The target is a GreA/GreB family elongation factor from Ramlibacter monticola.

Target sequence: MGAQVFLVGDAGEPPTQVTLVYPQDADSASGRISVLSPLGASLFGLSVGETASWRAFGRVHSARIVSVLAKHANARGVAP

Starting antibody Fv, numbered sequentially along each chain: VH: EVKLVESGGDLVKPGGSLKLSCAASGFTFSDNRMSWVRQTPDKRLEWVATIKPDGSKTYYPDSVKGRFTISRDNAKNTLYLQIDSLKSEDTAIYFCARPYTAKKSPYWGQGTSVTVSS VL: DIVMTQSPATLSVTPGDRVSLSCRASQTINVALHWYQQKSHESPRLLIKFASELESGIPSRFSGSGSGSDFTLSINSVEPEDVGVYYCQNVLRYPLTFGGGTKLEIK

Here is the predicted structure of the unmutated complex.
């Protein structure tokens, strides 16, 4: 079970939480985002304070990491 | 560089109506949610409305829902607040605000004063 | 609604003192909390975003800590220019509620 990442976007919306998971466990409706998806991959190697960028539906999206809850000792994708 | 300038505050009687305006410059207005926040005479702050960049959704606390209407005209870079059925409790300084985003610091205007009095 | 409770209501201090201002949320809000300073006759100014991130241009004597429901704004050496009212704000979800404020005074 992957890290829970707290994100703030670029339009002033309230922050949202996503959970990074293996592809077979993905469920975008519940915020369970595959590490291989555009958003999931964009978070790889980023720390709190850094901004992820990804392309979806012909647009570039961005979000800043404001918190990470790493329930696992080796949450290699995102550092707190 | 960023400016938010509120106007339209006035003295009004209970039950009356008022429309506030906020002229925005120095940023891409149409990319941002915009909010109104008021400060009552006892210095308490209350968020009263937010509107999405395209105007498609608005948000209000229960204290003003049904009486306040936030709107925007992106072609004029202007935010509005229509205040109907005014009560004495609505007496406040009304601030136009751009919320924090991943790319931009928040910004508050200087406010416009609304007084509801018999 | 998330109720934000600030204490103390008023804090009277001597320049150079280290002070701490408390803000408690009635529900957990992770780090979704901003701190503002309002000086007399001015609009509120953002000091700290997301509980602990210092806003650009704010003196380093200000700091923020906490997550979940208990948050603290600290000033490690108060200066006379720090007189004003300090507010915390829930930014997790609507309604975006504020605390009642802590007034900082110089003795």

Every structure and binding outcome here is a computed prediction, with no measured affinity behind it.

## Light-chain Glu53

Problem: The starting design is the first incumbent, the design to beat. What happens on swapping light-chain Glu53 to Asp, in CDR-L2?

Solution: Predicted binding is essentially unchanged, so the incumbent stays. Both acids form a salt bridge with target Arg64, suggesting that the shorter side chain reaches well enough. The variant also has light-chain Lys49 near that arginine, bringing like charges together.

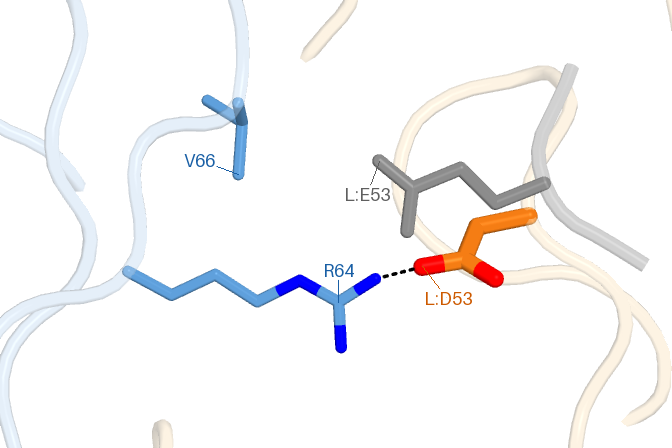
Light-chain Glu53 to Asp beside target Arg64 and Val66, with the old side chain gray, the new one orange and target residues blue. Only one of the repeated predictions is pictured each time, with dashes for its possible hydrogen bonds; the discussion ignores those that don't recur across predictions.

## Light-chain Phe50 and Tyr94

Problem: What follows from enlarging two aromatics, light-chain Phe50 to Tyr in CDR-L2 and Tyr94 to Trp in CDR-L3?

Solution: The pair is predicted to diminish binding greatly. In the incumbent, Phe50 rests against the target's strand residues Val8 and Val66, and Tyr94 against its loop residue Pro14. The variant cannot be placed reliably, and neither swap can be blamed alone.

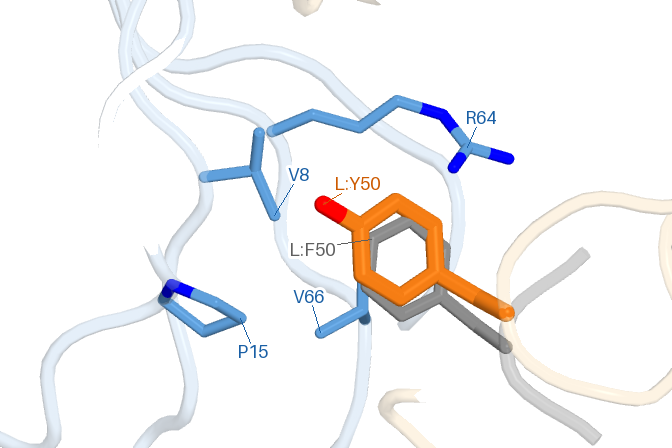
Light-chain Phe50 to Tyr, with target Val8, Pro15, Arg64 and Val66.

## Across the light-chain loops

Problem: How does light-chain Asn30 to Tyr, in CDR-L1, fare alongside light-chain Phe50 to Asn and Tyr94 to Val?

Solution: This variant is far less likely to bind, by the model. It gives up two contacting rings and the asparagine that touches target Phe6 and hydrogen-bonds to target Ser67. Any of these losses could matter, and its binding geometry is uncertain.

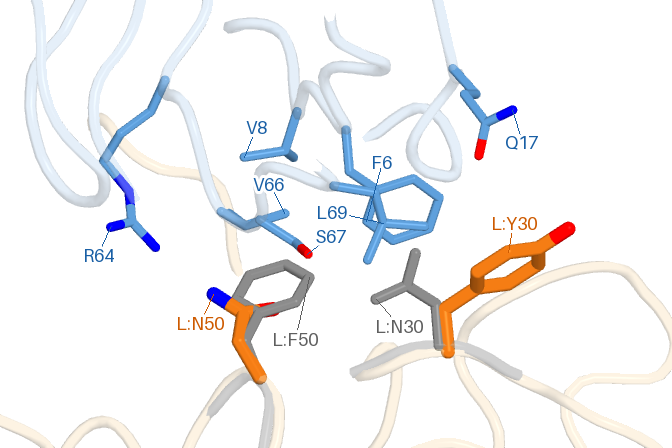
Light-chain Phe50 to Asn and Asn30 to Tyr, overlaid on the incumbent's pose, near target Phe6, Val8, Val66 and Ser67.

## Light-chain Phe50 alone

Problem: What about a single swap to an acid, light-chain Phe50 to Asp?

Solution: Predicted binding diminishes sharply, and no dependable pose emerges. Target Val8 and Val66 offer a hydrophobic surface that suits a phenyl ring. A short carboxylate would probably cover it poorly and be costly to strip of water.

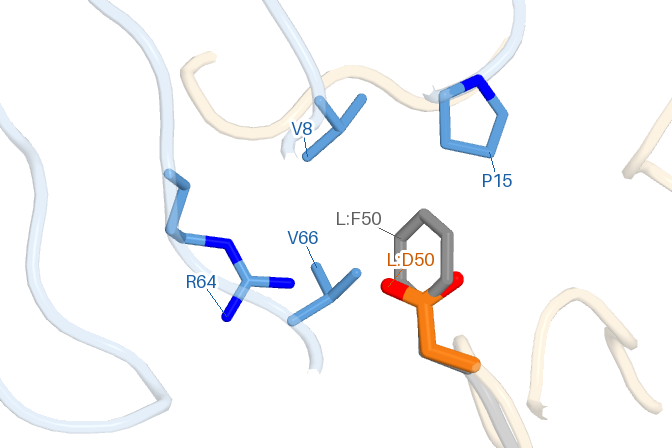
Light-chain Phe50 to Asp, overlaid on the incumbent's pose, near target Val8, Pro15, Arg64 and Val66.

## Heavy-chain Pro53 and light-chain Leu92

Problem: What comes of combining heavy-chain Pro53 to Leu, in CDR-H2, with light-chain Leu92 to Tyr, in CDR-L3?

Solution: By the model, binding becomes less likely. In the incumbent, Pro53 only grazes target Ala11, while Leu92 lies against target Phe6. A loosened loop or crowding near Phe6 could be responsible, but the new arrangement is too uncertain to say.

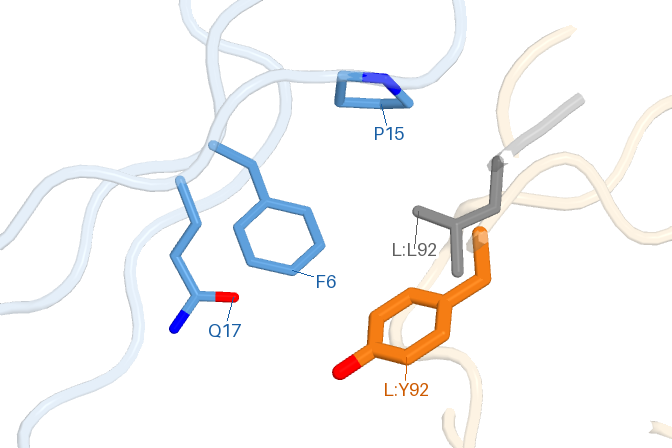
Light-chain Leu92 to Tyr, with target Phe6, Pro15 and Gln17.

## Heavy-chain Arg33 and light-chain Phe50

Problem: Suppose one ring arrives and another leaves: heavy-chain Arg33 to Trp, in CDR-H1, and light-chain Phe50 to Val. What then?

Solution: The swaps are predicted to diminish binding severely. Arg33 makes a backbone-to-backbone hydrogen bond with target Ala11 and lies along target Gly12 and Glu13. Tryptophan may fit poorly there, or valine may cover too little of the hydrophobic patch. With no trustworthy pose, both remain guesses.

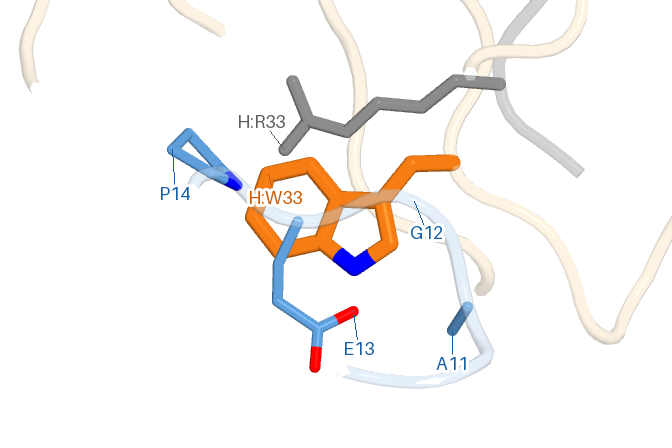
Heavy-chain Arg33 to Trp, with target Ala11, Gly12, Glu13 and Pro14.

## Light-chain Tyr94 alone

Problem: Light-chain Tyr94 to Phe removes a hydroxyl. What is the effect?

Solution: The variant is much less likely to bind, by the model, and cannot be positioned with confidence. The hydroxyl seems to matter, yet the tyrosine's packing against target Pro14 does not explain why, since phenylalanine keeps the ring.

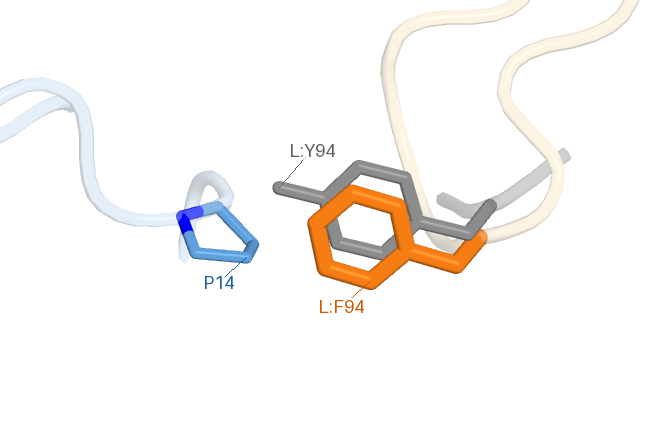
Light-chain Tyr94 to Phe, beside target Pro14.

## Light-chain Val31 and Glu55

Problem: How about light-chain Val31 to Thr, in CDR-L1, with light-chain Glu55 to Met, in CDR-L2?

Solution: Together they are predicted to diminish binding. Val31 meets target Val66, whereas Glu55 has no consistent partner on the target. Threonine may be too polar for that hydrophobic contact, but the pose is unresolved and an indirect effect of methionine is also possible.

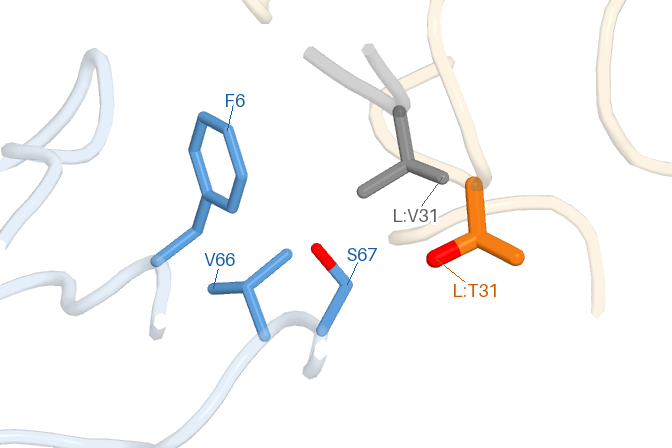
Light-chain Val31 to Thr, with target Phe6, Val66 and Ser67.

## Heavy-chain Asn32 and Thr101

Problem: What follows from heavy-chain Asn32 to Val, in CDR-H1, and Thr101 to Ser, in CDR-H3?

Solution: The pair is predicted to boost binding, and both swaps enter the new incumbent. Where asparagine only brushes target Ala11, valine packs against it, a natural match of small nonpolar side chains. Serine keeps threonine's contact with target Asp10 but gives up those with Ala11 and Gly12, while heavy-chain Pro99 now meets target Gly12. The target loop may sit more snugly, though the credit cannot be divided between the swaps.

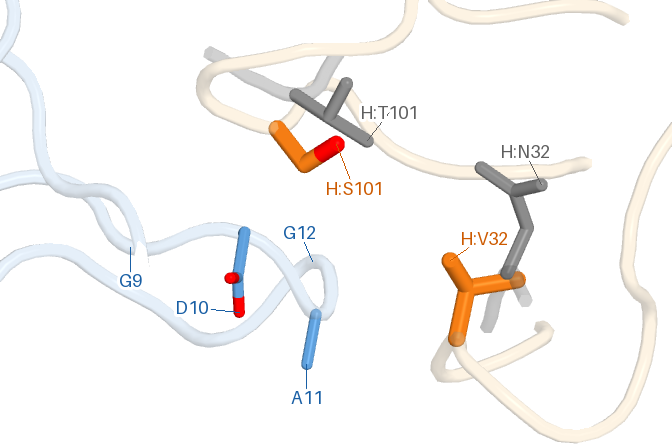
Heavy-chain Thr101 to Ser and Asn32 to Val, with target Gly9, Asp10, Ala11 and Gly12.

## Heavy-chain Arg33 alone

Problem: On this new incumbent, what does heavy-chain Arg33 to Tyr do?

Solution: It makes binding more likely, by the model, and is carried forward. Tyrosine keeps the backbone hydrogen bond to target Ala11 and the packing on Gly12 and Glu13, and adds packing on Ala11 itself. A flat ring plausibly suits this stretch, where small side chains leave the backbone accessible.

Heavy-chain Ser101 also gains a hydrogen bond to the backbone of target Asp10. These gains apparently outweigh the packing lost between heavy-chain Val32 and target Ala11, heavy-chain Ala102 and target Ala63, and light-chain Ala32 and target Phe6.

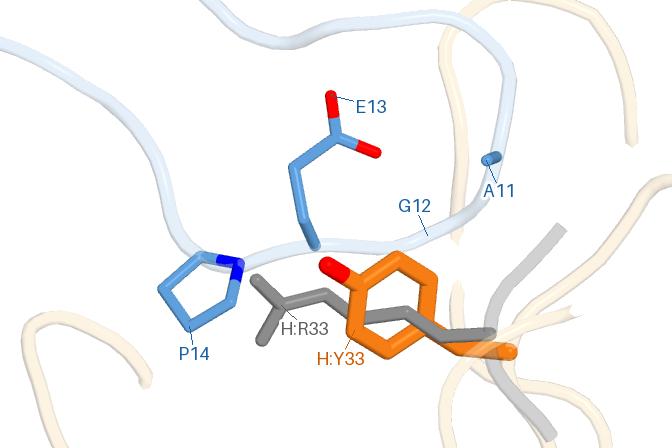
Heavy-chain Arg33 to Tyr, with target Ala11, Gly12, Glu13 and Pro14.

## Alanine at heavy-chain 99

Problem: How does the incumbent respond to heavy-chain Pro99 to Ala, in CDR-H3?

Solution: Predicted binding diminishes. Both residues lie against target Gly12, so the contacts do not explain the difference. Proline restricts backbone rotation and may help hold CDR-H3 in shape.

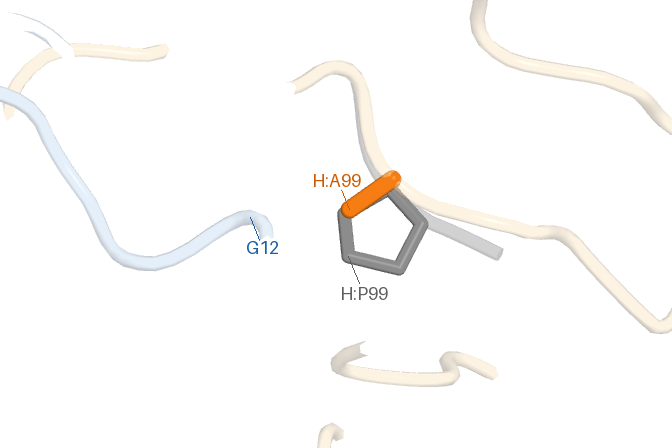
Heavy-chain Pro99 to Ala, beside target Gly12.

## Glutamate at heavy-chain 99

Problem: And what if the swap is heavy-chain Pro99 to Glu?

Solution: Binding is far less likely, by the model, although the contact with target Gly12 again survives. Like alanine, glutamate lacks proline's rigidity. It also brings a charge that glycine cannot balance, which may account for the larger penalty.

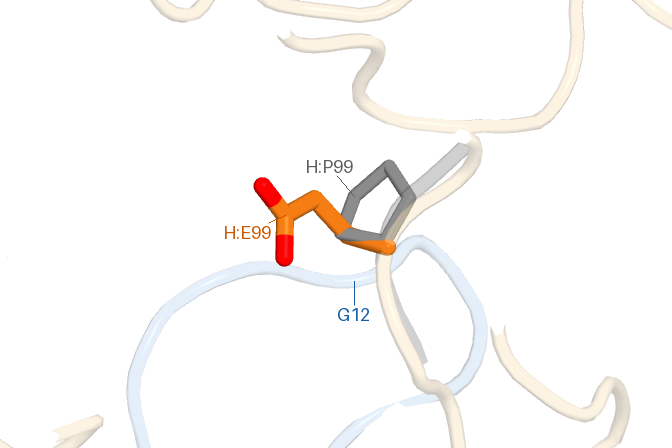
Heavy-chain Pro99 to Glu, beside target Gly12.

## CDR-H1, CDR-L1 and CDR-L3

Problem: What results from heavy-chain Val32 to Pro, together with light-chain Val31 to Tyr and Tyr94 to Arg?

Solution: This combination is predicted to diminish binding greatly. Pro32 loses valine's faint touch on target Ala11, Tyr31 merely skims target Val66, and Arg94 only grazes target Pro14, where the ring packs in the incumbent. Heavy-chain Pro99 also stops packing on target Gly12, and light-chain Asn30 loses its hydrogen bond to target Ser67. The interface seems to loosen across both chains, with no single swap identifiable as the cause.

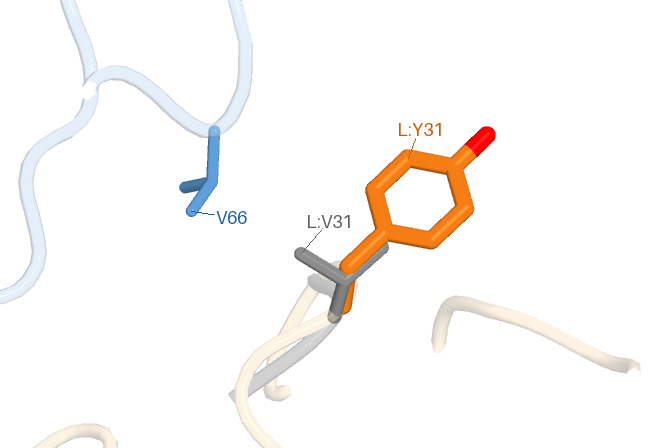
Light-chain Val31 to Tyr near target Val66, with the incumbent overlaid on the variant's pose.

## CDR-H3 and CDR-L2

Problem: Take heavy-chain Tyr100 to Thr and Ser101 to Arg, plus light-chain Phe50 to Val. Which way does the prediction move?

Solution: The variant is much less likely to bind, by the model. Threonine loses tyrosine's packing on target Val8 and its hydrogen bond to target Arg64. Val50 reaches target Val66 but not Val8. Arg101 keeps serine's contacts with target Asp10, though not Ala11.

Heavy-chain Lys103 trades its packing and salt bridge with target Asp10 for contact with target Thr51, while heavy-chain Ala102 gains contacts with target Ala63 and Arg64. Uncovering Val8 and breaking the salt bridge probably cost more than these additions return.

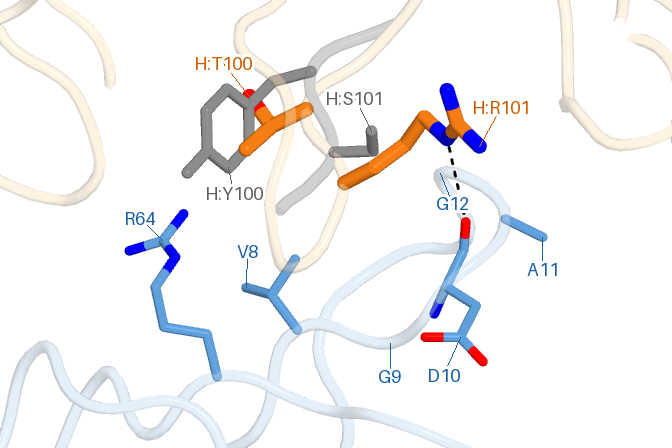
Heavy-chain Ser101 to Arg and Tyr100 to Thr, with target Val8, Asp10, Ala11 and Arg64.

## CDR-H3, CDR-L1 and the framework

Problem: What comes of heavy-chain Pro106 to Ala in CDR-H3, light-chain Ala32 to Ile in CDR-L1, and light-chain Lys49 to Pro in the framework?

Solution: The swaps are predicted to boost binding, and all three join the incumbent. Ile32 packs against target Phe6 and Pro15, which alanine hardly reaches. Pro49 ends the lysine's glancing approach to target Arg64, perhaps easing repulsion between positive charges. Heavy-chain position 106 has no consistent target contact before or after, and heavy-chain Ala102 takes over from Tyr100 against target Val8. Filling a hydrophobic gap is an attractive explanation, but no variant tests isoleucine alone.

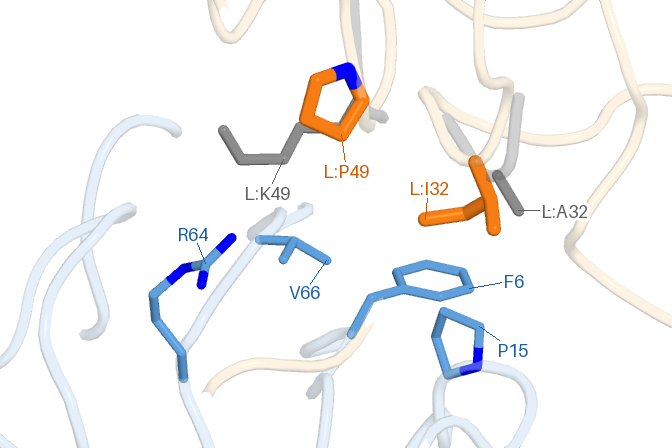
Light-chain Ala32 to Ile and Lys49 to Pro, with target Phe6, Pro15, Arg64 and Val66.

## Rings in the heavy-chain loops

Problem: How do heavy-chain Val32 to Trp, Ser101 to His and Ala102 to Tyr fare together?

Solution: Predicted binding diminishes steeply, and the incumbent stands. Trp32 gains packing on target Ala11 and Gly12, but His101 touches only Ala11, losing the hydrogen bond to target Asp10. Tyr102 leans on target Arg64, giving up Val8 and the backbone hydrogen bond with Gly9.

Elsewhere in the heavy chain, Tyr33 trades packing on target Ala11 for Asp10 and Pro14, Tyr100 loses its bond to target Arg64, and Lys103 no longer packs on target Asp10. The added bulk seems to displace well-aligned hydrogen bonds.

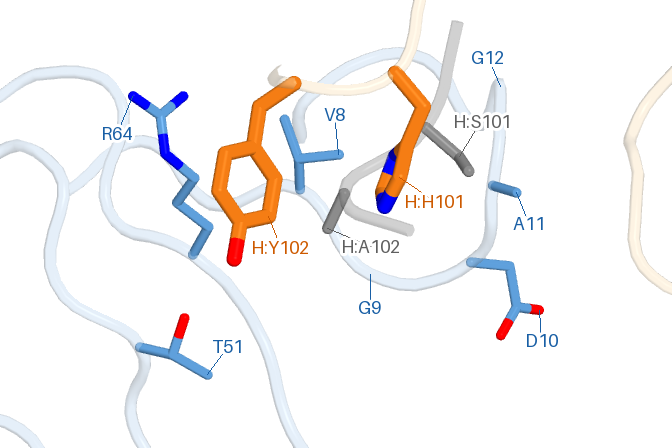
Heavy-chain Ser101 to His and Ala102 to Tyr, with target Val8, Gly9, Asp10, Ala11 and Arg64.

## What the predictions favor

The best design carries heavy-chain Asn32 to Val, Arg33 to Tyr, Thr101 to Ser and Pro106 to Ala, with light-chain Ala32 to Ile and Lys49 to Pro. By the model, it is far more likely to bind than the starting design, and its interface is predicted with moderate confidence.

Final sequence: VH: EVKLVESGGDLVKPGGSLKLSCAASGFTFSDVYMSWVRQTPDKRLEWVATIKPDGSKTYYPDSVKGRFTISRDNAKNTLYLQIDSLKSEDTAIYFCARPYSAKKSAYWGQGTSVTVSS VL: DIVMTQSPATLSVTPGDRVSLSCRASQTINVILHWYQQKSHESPRLLIPFASELESGIPSRFSGSGSGSDFTLSINSVEPEDVGVYYCQNVLRYPLTFGGGTKLEIK

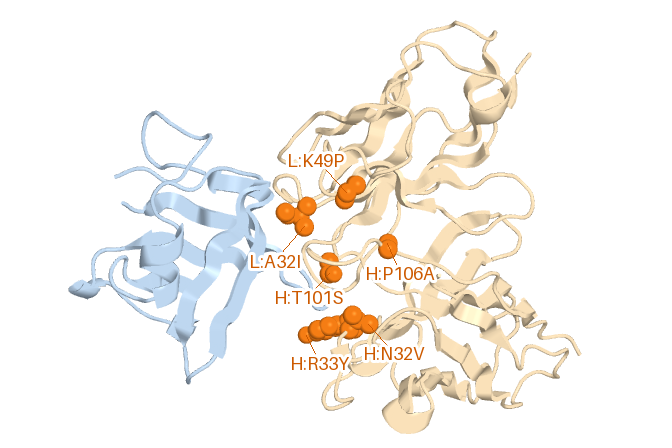
The whole final complex, with the target pale blue, the binder pale orange and side chains that differ from the start as orange spheres.

Along the target loop from Gly9 to Glu13, the predictions favor a close fit with hydrogen bonds to the backbone. The heavy chain supplies this through a flat Tyr33, a rigid Pro99, and small Ser101 and Ala102, with Lys103 against target Asp10.

On target Phe6, Val8, Pro15 and Val66, they favor hydrophobic cover from light-chain Ile32, Phe50 and Leu92, with light-chain Tyr94 on target Pro14. Polar partners complete the site: light-chain Asn30 for target Ser67, and heavy-chain Tyr100 plus either acid at light-chain 53 for target Arg64.

Single swaps argue against an acid at light-chain 50, loss of the hydroxyl at light-chain 94, and replacing heavy-chain Pro99. With less certainty, because the swaps come in groups, the predictions also disfavor other replacements of light-chain Phe50 and bulky side chains at heavy-chain 101 and 102.